The target is a DUF2958 domain-containing protein from Verrucomicrobiaceae.

Target sequence: MPLIPEHLRRELVLNYRITDVAPHAEVATPDHRPEVRLFTPNANAVWLLTELNPDTNVAFGLGDLGVGSPELGYIDLDELEALAAVEGFEIEVDLEFDTMRRLSEWAERARVAGRIEDW

Starting nanobody, numbered sequentially along the chain: QVQLVESGGGLVQPGGSLRLSCAASGFTLSDYWMSWVRQAPGEGFEWVSSINWDGGTYDGDSAKGRFTTSRDDAKNTLYLQMSNLQPEDTGVYYCATFGMRRSPDGKTSWGQGTQVTVSS

Predicted complex (target, then binder):
């Protein structure tokens, strides 16, 4: 079972495509709204994803590993899905997540708070 | 080729100490957000601590005050110094690039883990 439902995956891929063409169109790199929130119910890790490269299955977003250093970076979904298949290691998608805020706004708020908080 | 190898586990008495090592080859540790996680038999994984790109370290609730994570960039090795160990700390300890990295390139897998047993 894929970790991210197909309709949400498509939104991440669309954002990746927009970002990928930005240098060629001589426009600024977009500041997307996160479309996907992943979390670990047992360990307080949270990922807010904006983009997914469909060729590599590598996402981009804001991550917080549950110990207090939210960072922007890349997330290998193949690795996360493999870990989620291990019994006792749970990573879940937040199907109710919806936000009007840009990733940069989430990152700044999380930096000040020391963790990704609901906004 | 890319590899993570954990070592330094063993049997200790309650109150004892151990230093775990995680040697990386085929990639540079400081390009990754590295974590220590553990799993006791029949339980889920628990996040123990992390070290970010800049060397900042962060501890999970069970580790605060007792465990220290560090990185030796010259040896490309991650360490977990554990003190005042209790039976509840028993489990297999893994290092991993779980969650985050600085670059879209490169992959690692978890190592095979190292067993820590705290028993009288």
């Amino acid at each position: 079972m894929p970790l991210i439902p197909e309709h949400l995956r498509r939104e991440l891929v669309l954002n990746y495509r927009i970002t990928d063409v930005a240098p060629h169109a001589e426009v600024a790199t977009p500041d997307h709204r996160p479309e996907v929130r992943l979390f670990t119910p047992n360990a307080n890790a949270v990922w807010l994803l904006t983009e997914l490269n469909p060729d590599t299955n590598v996402a981009f977003g804001l991550g917080d590993l549950g110990v207090g250093s939210p960072e922007l970076g890349y997330i290998d979904l193949d690795e996360l899905e493999a870990l989620a298949a291990v019994e006792g290691f749970e990573i879940e998608v937040d199907l109710e997540f919806d936000t009007m805020r840009r990733l940069s706004e989430w990152a700044e708020r999380a930096r000040v708070a020391g963790r990704i908080e609901d906004w | 080729q890319v590899q993570l190898v954990e070592s330094g586990g063993g049997l200790v008495q309650p109150g004892g100490s151990l230093r775990l090592s995680c040697a990386a080859s085929g990639f540079t540790l400081s390009d990754y957000w590295m974590s220590w996680v553990r799993q006791a038999p029949g339980e889920g994984f628990e996040w123990v601590s992390s070290i970010n790109w800049d060397g900042g370290t962060y501890d999970g609730d069970s580790a605060k005050g007792r465990f220290t994570t560090s990185r030796d960039d010259a040896k490309n090795t991650l360490y977990l110094q554990m003190s005042n160990l209790q039976p509840e700390d028993t489990g297999v300890y893994y290092c991993a690039t779980f969650g985050m990295r600085r670059s879209p390139d490169g992959k690692t897998s978890w190592g095979q883990g190292t067993q820590v047993t705290v028993s009288s």

All structures and binding outcomes described here are computed predictions, not measurements.

## Variant 1: T97D/G99N

In the binder's CDR3, Thr97 hydrogen-bonds to target Glu79, while Gly99 grazes target Trp47, Tyr74, Ile75 and Leu80. The predicted verdict on T97D/G99N is a loss. The variant has no reliable placement, so its contacts are unknown. Asp97 may repel Glu79, but either swap could be responsible.

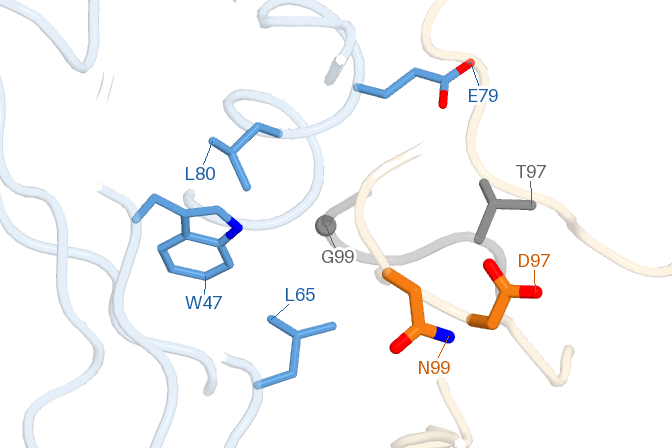
T97D/G99N near target Trp47, Leu65, Glu79 and Leu80, with old side chains gray, new ones orange and target residues blue. Here and below, any dashes link polar atoms that lie close in one sampled model; the text follows the consensus of the predictions, so the two can differ.

## Variant 2: G99Y

Binder Gly99, at the fringe of target Trp47 and Leu80, now changes alone. After G99Y, the binder is predicted to bind about as before. Tyr99 only brushes target Tyr74, Ile75 and Glu79, and contacts elsewhere with Glu71 and Phe89 drop away. The ring seems tolerated without finding a pocket, and the starting design remains the parent.

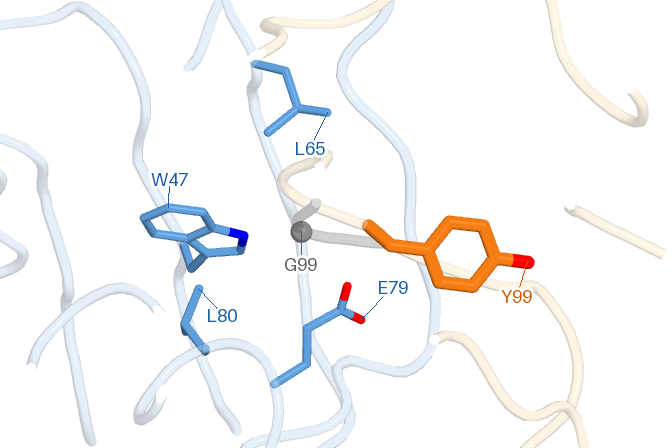
G99Y beside target Trp47, Leu65, Glu79 and Leu80.

## Variant 3: Y58F/P104A

CDR2 Tyr58 lies against target Val67, Gly68 and Ser69, hydrogen-bonding to the serine, and CDR3 Pro104 rests on target Tyr74. If Y58F/P104A is tested, it is expected to come out far ahead of the parent. Both swaps are kept.

The binder shifts, with Phe58 meeting target Ala43, Asn44 and Val67, and Ala104 still on Tyr74. Binder Trp33 leaves target Ser69 and Glu71 for Trp47 and Asp64, while binder Phe45 trades contact with target Phe89 for a backbone hydrogen bond to Glu87. Losing the hydroxyl may free the ring to settle in a better position, though neither swap is tried alone.

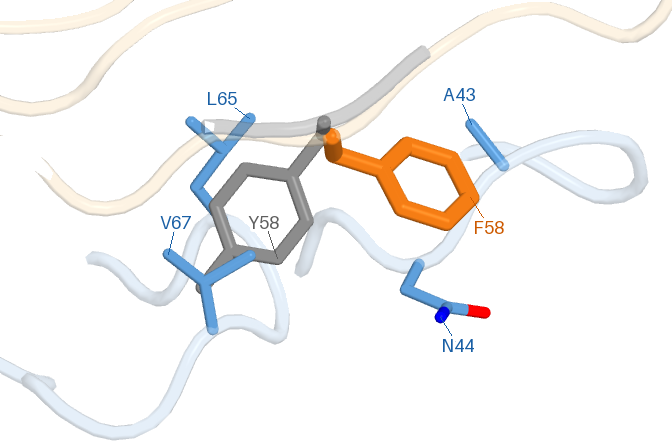
Y58F near target Ala43, Asn44, Leu65 and Val67, with the old binder overlaid on the new pose.

## Variant 4: D54S

CDR2 Asp54 hydrogen-bonds to target Ser69 and sits near the negative charge of target Glu71. In the prediction, D54S seems to help, and it joins the parent. Ser54 keeps the hydrogen bond, binder Asn52 gains one to the backbone of target Gly68, and binder Trp53 reaches target Leu72. Serine probably preserves the polar contact while relieving repulsion.

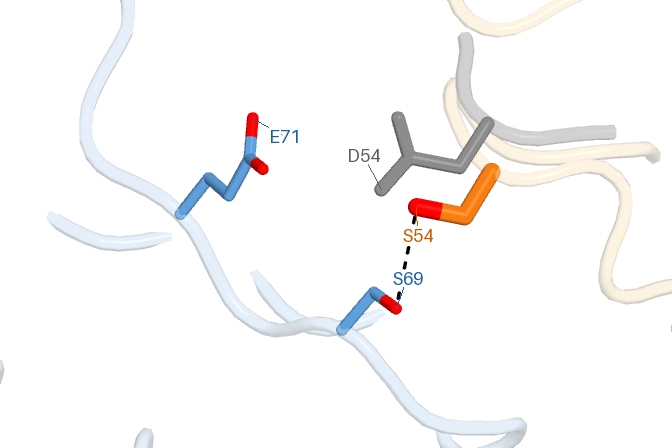
D54S beside target Ser69 and Glu71.

## Variant 5: F58L/R101P

Binder Phe58 contacts target Ala43, Asn44 and Val67. CDR3 Arg101 lies against target Tyr74, pairs with its backbone and forms a salt bridge with Asp76. For F58L/R101P, the computed verdict is a large loss, with no dependable binding arrangement. Proline lacks an amide hydrogen and may break the backbone pairing, although the smaller leucine could also contribute.

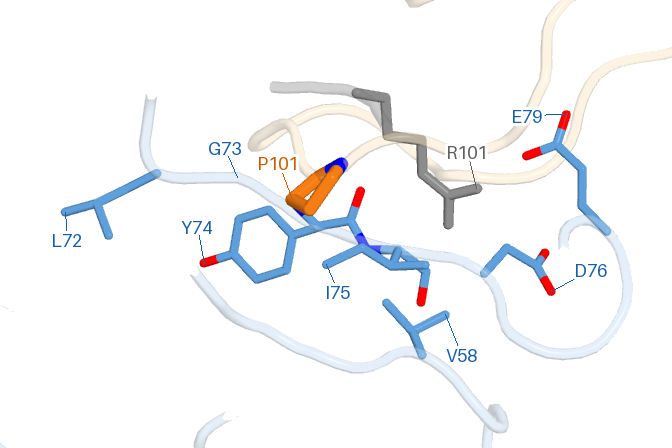
R101P near target Tyr74, Ile75 and Asp76, with the variant overlaid on the parent's pose.

## Variant 6: R102N

CDR3 Arg102 forms a salt bridge with target Glu71. After R102N, the binder is predicted to bind far more loosely. Asn102 merely skims target Tyr74, and binder Asn52 loses its hold on target Leu65 and Gly68. A short, neutral side chain probably cannot replace arginine's reach and charge at this acidic spot.

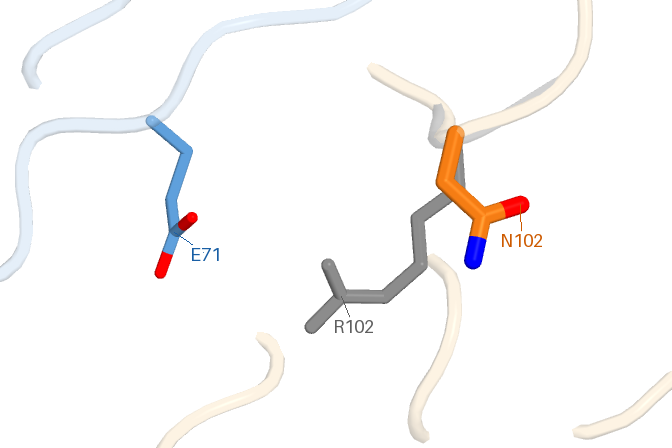
R102N with target Glu71.

## Variant 7: W33Q/T97K

CDR1 Trp33 covers target Trp47, Gly63, Asp64 and Leu65, and binder Thr97 hydrogen-bonds to target Glu79. If tested, W33Q/T97K is expected to fall far behind the parent. No trustworthy complex emerges. Any attraction between Lys97 and Glu79 appears insufficient, and the missing indole ring is a plausible cause, but the swaps are not separated.

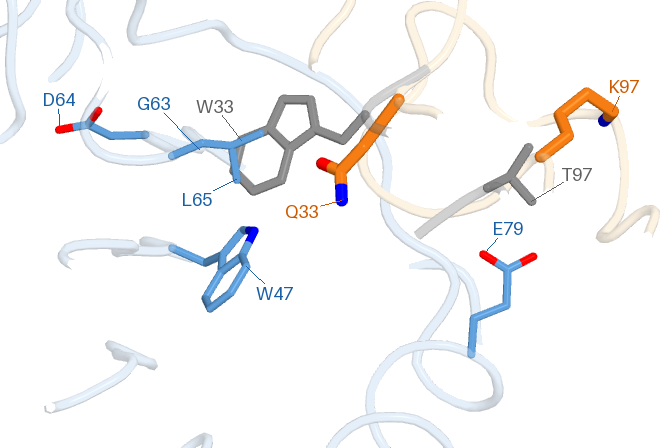
W33Q/T97K with target Trp47, Gly63, Asp64, Leu65 and Glu79.

## Variant 8: G99N

Binder Gly99 has only glancing contact with target Trp47, Tyr74, Ile75, Glu79 and Leu80. On its own, G99N seems to hurt predicted binding. Asn99 nevertheless hydrogen-bonds to target Trp47, fits against it, Ile75 and Leu80, and pairs with the Asp76 backbone.

Elsewhere, binder Phe58 gains contacts, but binder Ser50 and Asn52 leave target Leu65, and binder Trp47 leaves target Ala43. Those losses may outweigh the gains. Size alone is an unlikely explanation, since tyrosine is tolerated in the starting design.

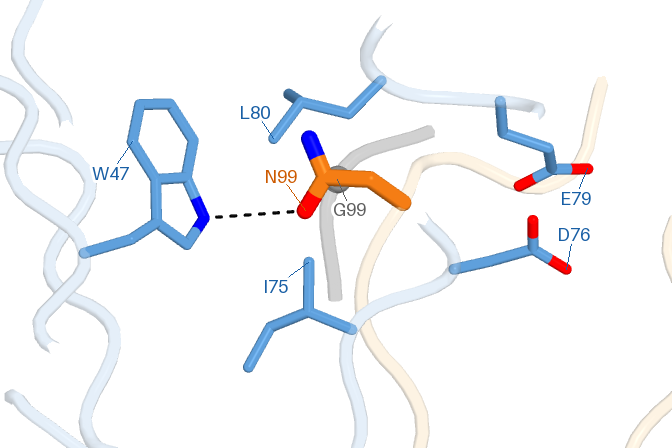
G99N among target Trp47, Ile75, Asp76, Glu79 and Leu80.

## Variant 9: R101K/S103P

Binder Arg101 engages target Tyr74 and Asp76, while CDR3 Ser103 just reaches Tyr74. The modelled verdict on R101K/S103P is neutral, so the parent stands. Lys101 loses the salt bridge but keeps both packing and backbone pairing with Tyr74, and adds target Val58. Pro103 stays peripheral. This suggests that the backbone pairing matters more than the bridge.

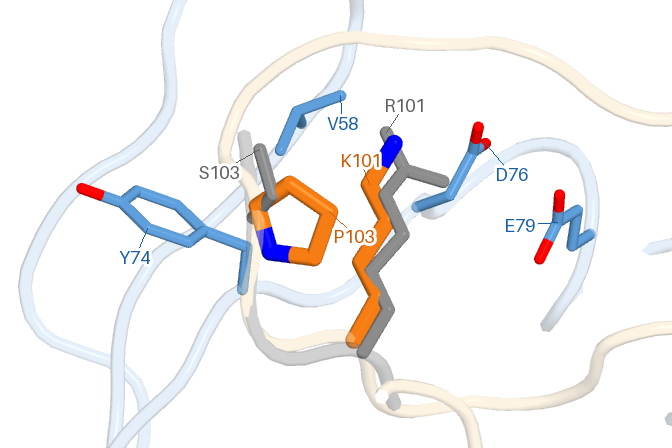
R101K/S103P near target Val58, Tyr74, Asp76 and Glu79.

## Variant 10: R102E/A104W

Binder Arg102 pairs with the charge of target Glu71, and binder Ala104 sits on target Tyr74. After R102E/A104W, binding is expected to be far weaker, and the binder cannot be placed with confidence. Glu102 could repel Glu71, consistent with the cost of R102N. The bulky Trp104 may also crowd the interface.

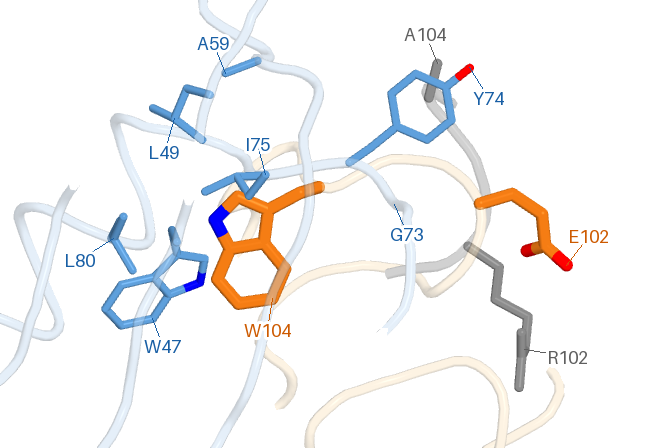
R102E/A104W near target Trp47, Gly73, Tyr74 and Ile75, with the variant overlaid on the parent's pose.

## Variant 11: S50N

CDR2 Ser50 touches target Leu65. If S50N is tested, it is predicted to come out level with the parent. Asn50 holds the same contact, and binder Phe98 also reaches Leu65. Either small polar residue apparently serves, and the swap is not kept.

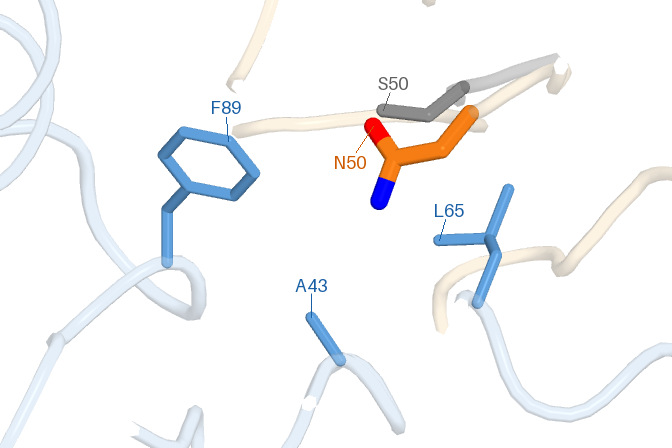
S50N with target Ala43, Leu65 and Phe89.

## Variant 12: W33N/W53K

Binder Trp33 spans target Trp47 and Gly63 through Leu65, while CDR2 Trp53 leans on target Glu71 and Leu72. W33N/W53K seems to hurt badly in the prediction, leaving no credible docked structure. Asparagine probably cannot cover the surface that tryptophan does, though Lys53's share of the loss is unknown.

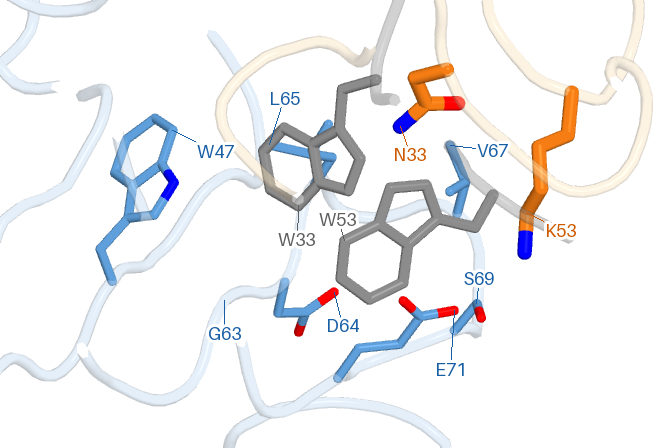
W33N/W53K near target Trp47, Asp64, Leu65 and Glu71.

## Variant 13: N52D

CDR2 Asn52 contacts target Leu65 and hydrogen-bonds to the Gly68 backbone. N52D draws a neutral predicted verdict and is not adopted. Asp52 keeps Leu65, loses the hydrogen bond and picks up target Val67, which binder Phe58 releases. That bond therefore looks dispensable.

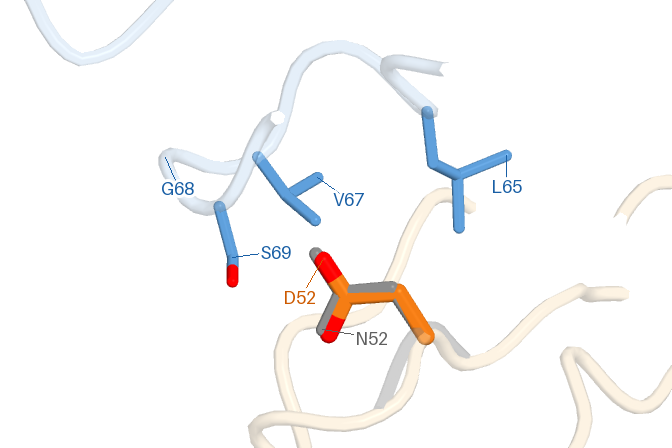
N52D beside target Leu65, Val67, Gly68 and Ser69.

## Variant 14: W33K

Binder Trp33, seated on target Trp47, Gly63, Asp64 and Leu65, now changes alone. After W33K, the modelled binder likely binds far more loosely. Lys33 retains Leu65, hydrogen-bonds to target Ser69 and forms a salt bridge with Glu71. The binder shifts, however, and its framework Phe45 and Trp47 gain nonpolar contacts while losing their backbone bonds to target Glu87. The broad indole seems to hold an orientation that a flexible lysine cannot.

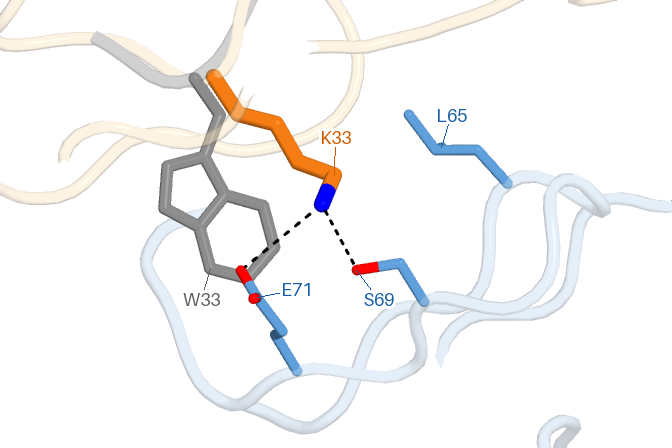
W33K near target Leu65, Ser69 and Glu71, with the old binder overlaid on the new pose.

## Variant 15: W53L/T108S

Binder Trp53 contacts target Glu71 and Leu72, and CDR3 Thr108 lies against target Asp76 and Glu79. If tested, W53L/T108S is expected to finish ahead of the parent, and both swaps carry forward.

Leu53 stays against Glu71 and adds a backbone hydrogen bond to it, while Ser108 hydrogen-bonds to Glu79. Binder Met100 exchanges target Trp47 for Glu71, binder Trp110 reaches target Val86, and binder Ser54 loses its bond to target Ser69. Smaller side chains may let polar groups approach the glutamates, but the credit belongs to the pair.

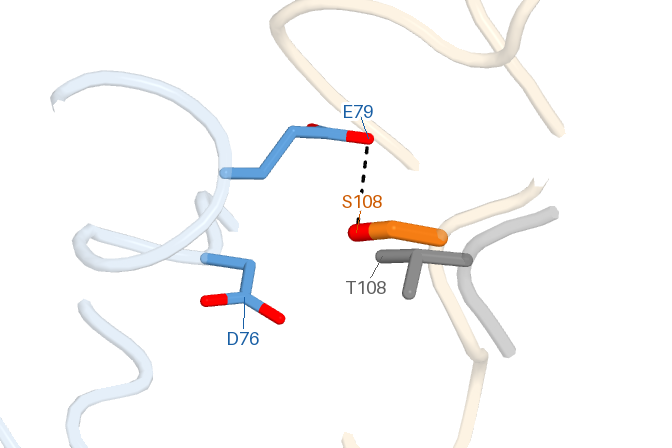
T108S beside target Asp76 and Glu79.

## Variant 16: F98P

CDR3 Phe98 nestles against target Leu83 and Phe89. F98P seems to hurt predicted binding severely. Pro98 makes only faint contacts, and binder Trp33, Trp47 and Ser50 lose target Asp64, Ala43 and Leu65, respectively. A new salt bridge from binder Arg101 to target Glu79 does not compensate. Proline probably both uncovers the hydrophobic patch and distorts the loop.

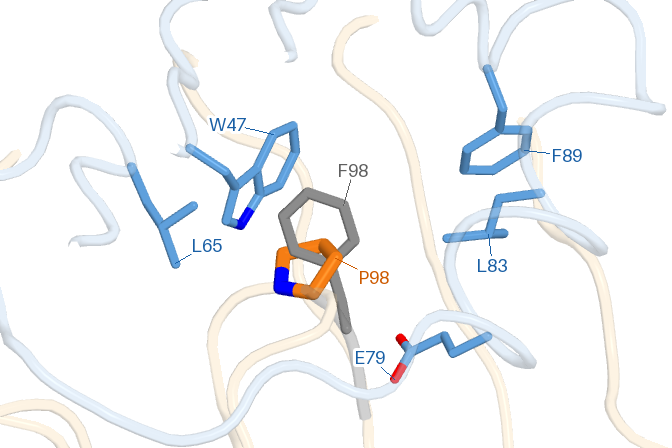
F98P among target Trp47, Leu65, Glu79, Leu83 and Phe89.

## What the target wants

The best design is variant 15, carrying W53L/D54S/Y58F/P104A/T108S. It is predicted to bind far better than the start, with a confidently modelled interface.

Final sequence: QVQLVESGGGLVQPGGSLRLSCAASGFTLSDYWMSWVRQAPGEGFEWVSSINLSGGTFDGDSAKGRFTTSRDDAKNTLYLQMSNLQPEDTGVYYCATFGMRRSADGKSSWGQGTQVTVSS

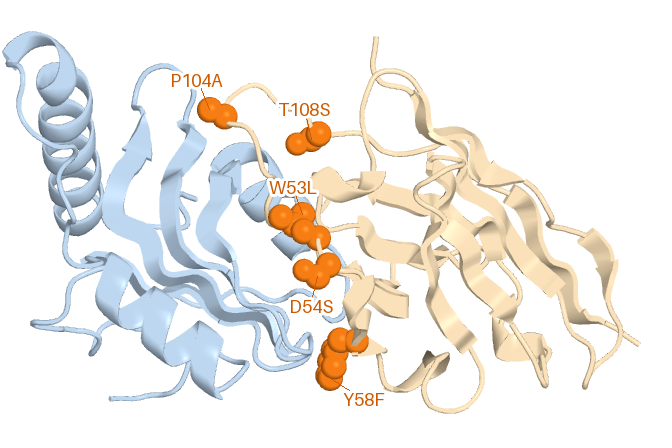
The final complex, with the target pale blue, the binder pale orange and side chains that differ from the start as orange spheres.

The predictions favor aromatic anchors on the binder: Trp33 over target Trp47 and Gly63 through Leu65, and Phe98 against target Leu83 and Phe89. Binder Phe58, favored together with Ala104, covers the patch around target Ala43 and Val67. Backbone hydrogen bonds appear to set the orientation, joining binder Phe45 and Trp47 to target Glu87, and binder position 101, as arginine or lysine, to target Tyr74.

Near target Glu71, the predictions favor a neutral serine at binder position 54 and keeping Arg102, although its salt bridge is not among the final model's main contacts. Binder Leu53 and Ser108 are favored as a pair, with Ser108 and Thr97 offering small hydroxyl side chains to target Glu79. Binder positions 50 and 52 tolerate the modest polar swaps tried, and neither alternative improves on Gly99.

The predictions argue against removing the aromatic anchors, placing an acid at binder position 54 or putting proline at 98. Acids at 97 or 102 and proline at 101 also look unfavorable, though only paired swaps support this. New local contacts seem to be worth little when they displace the rest of the interface.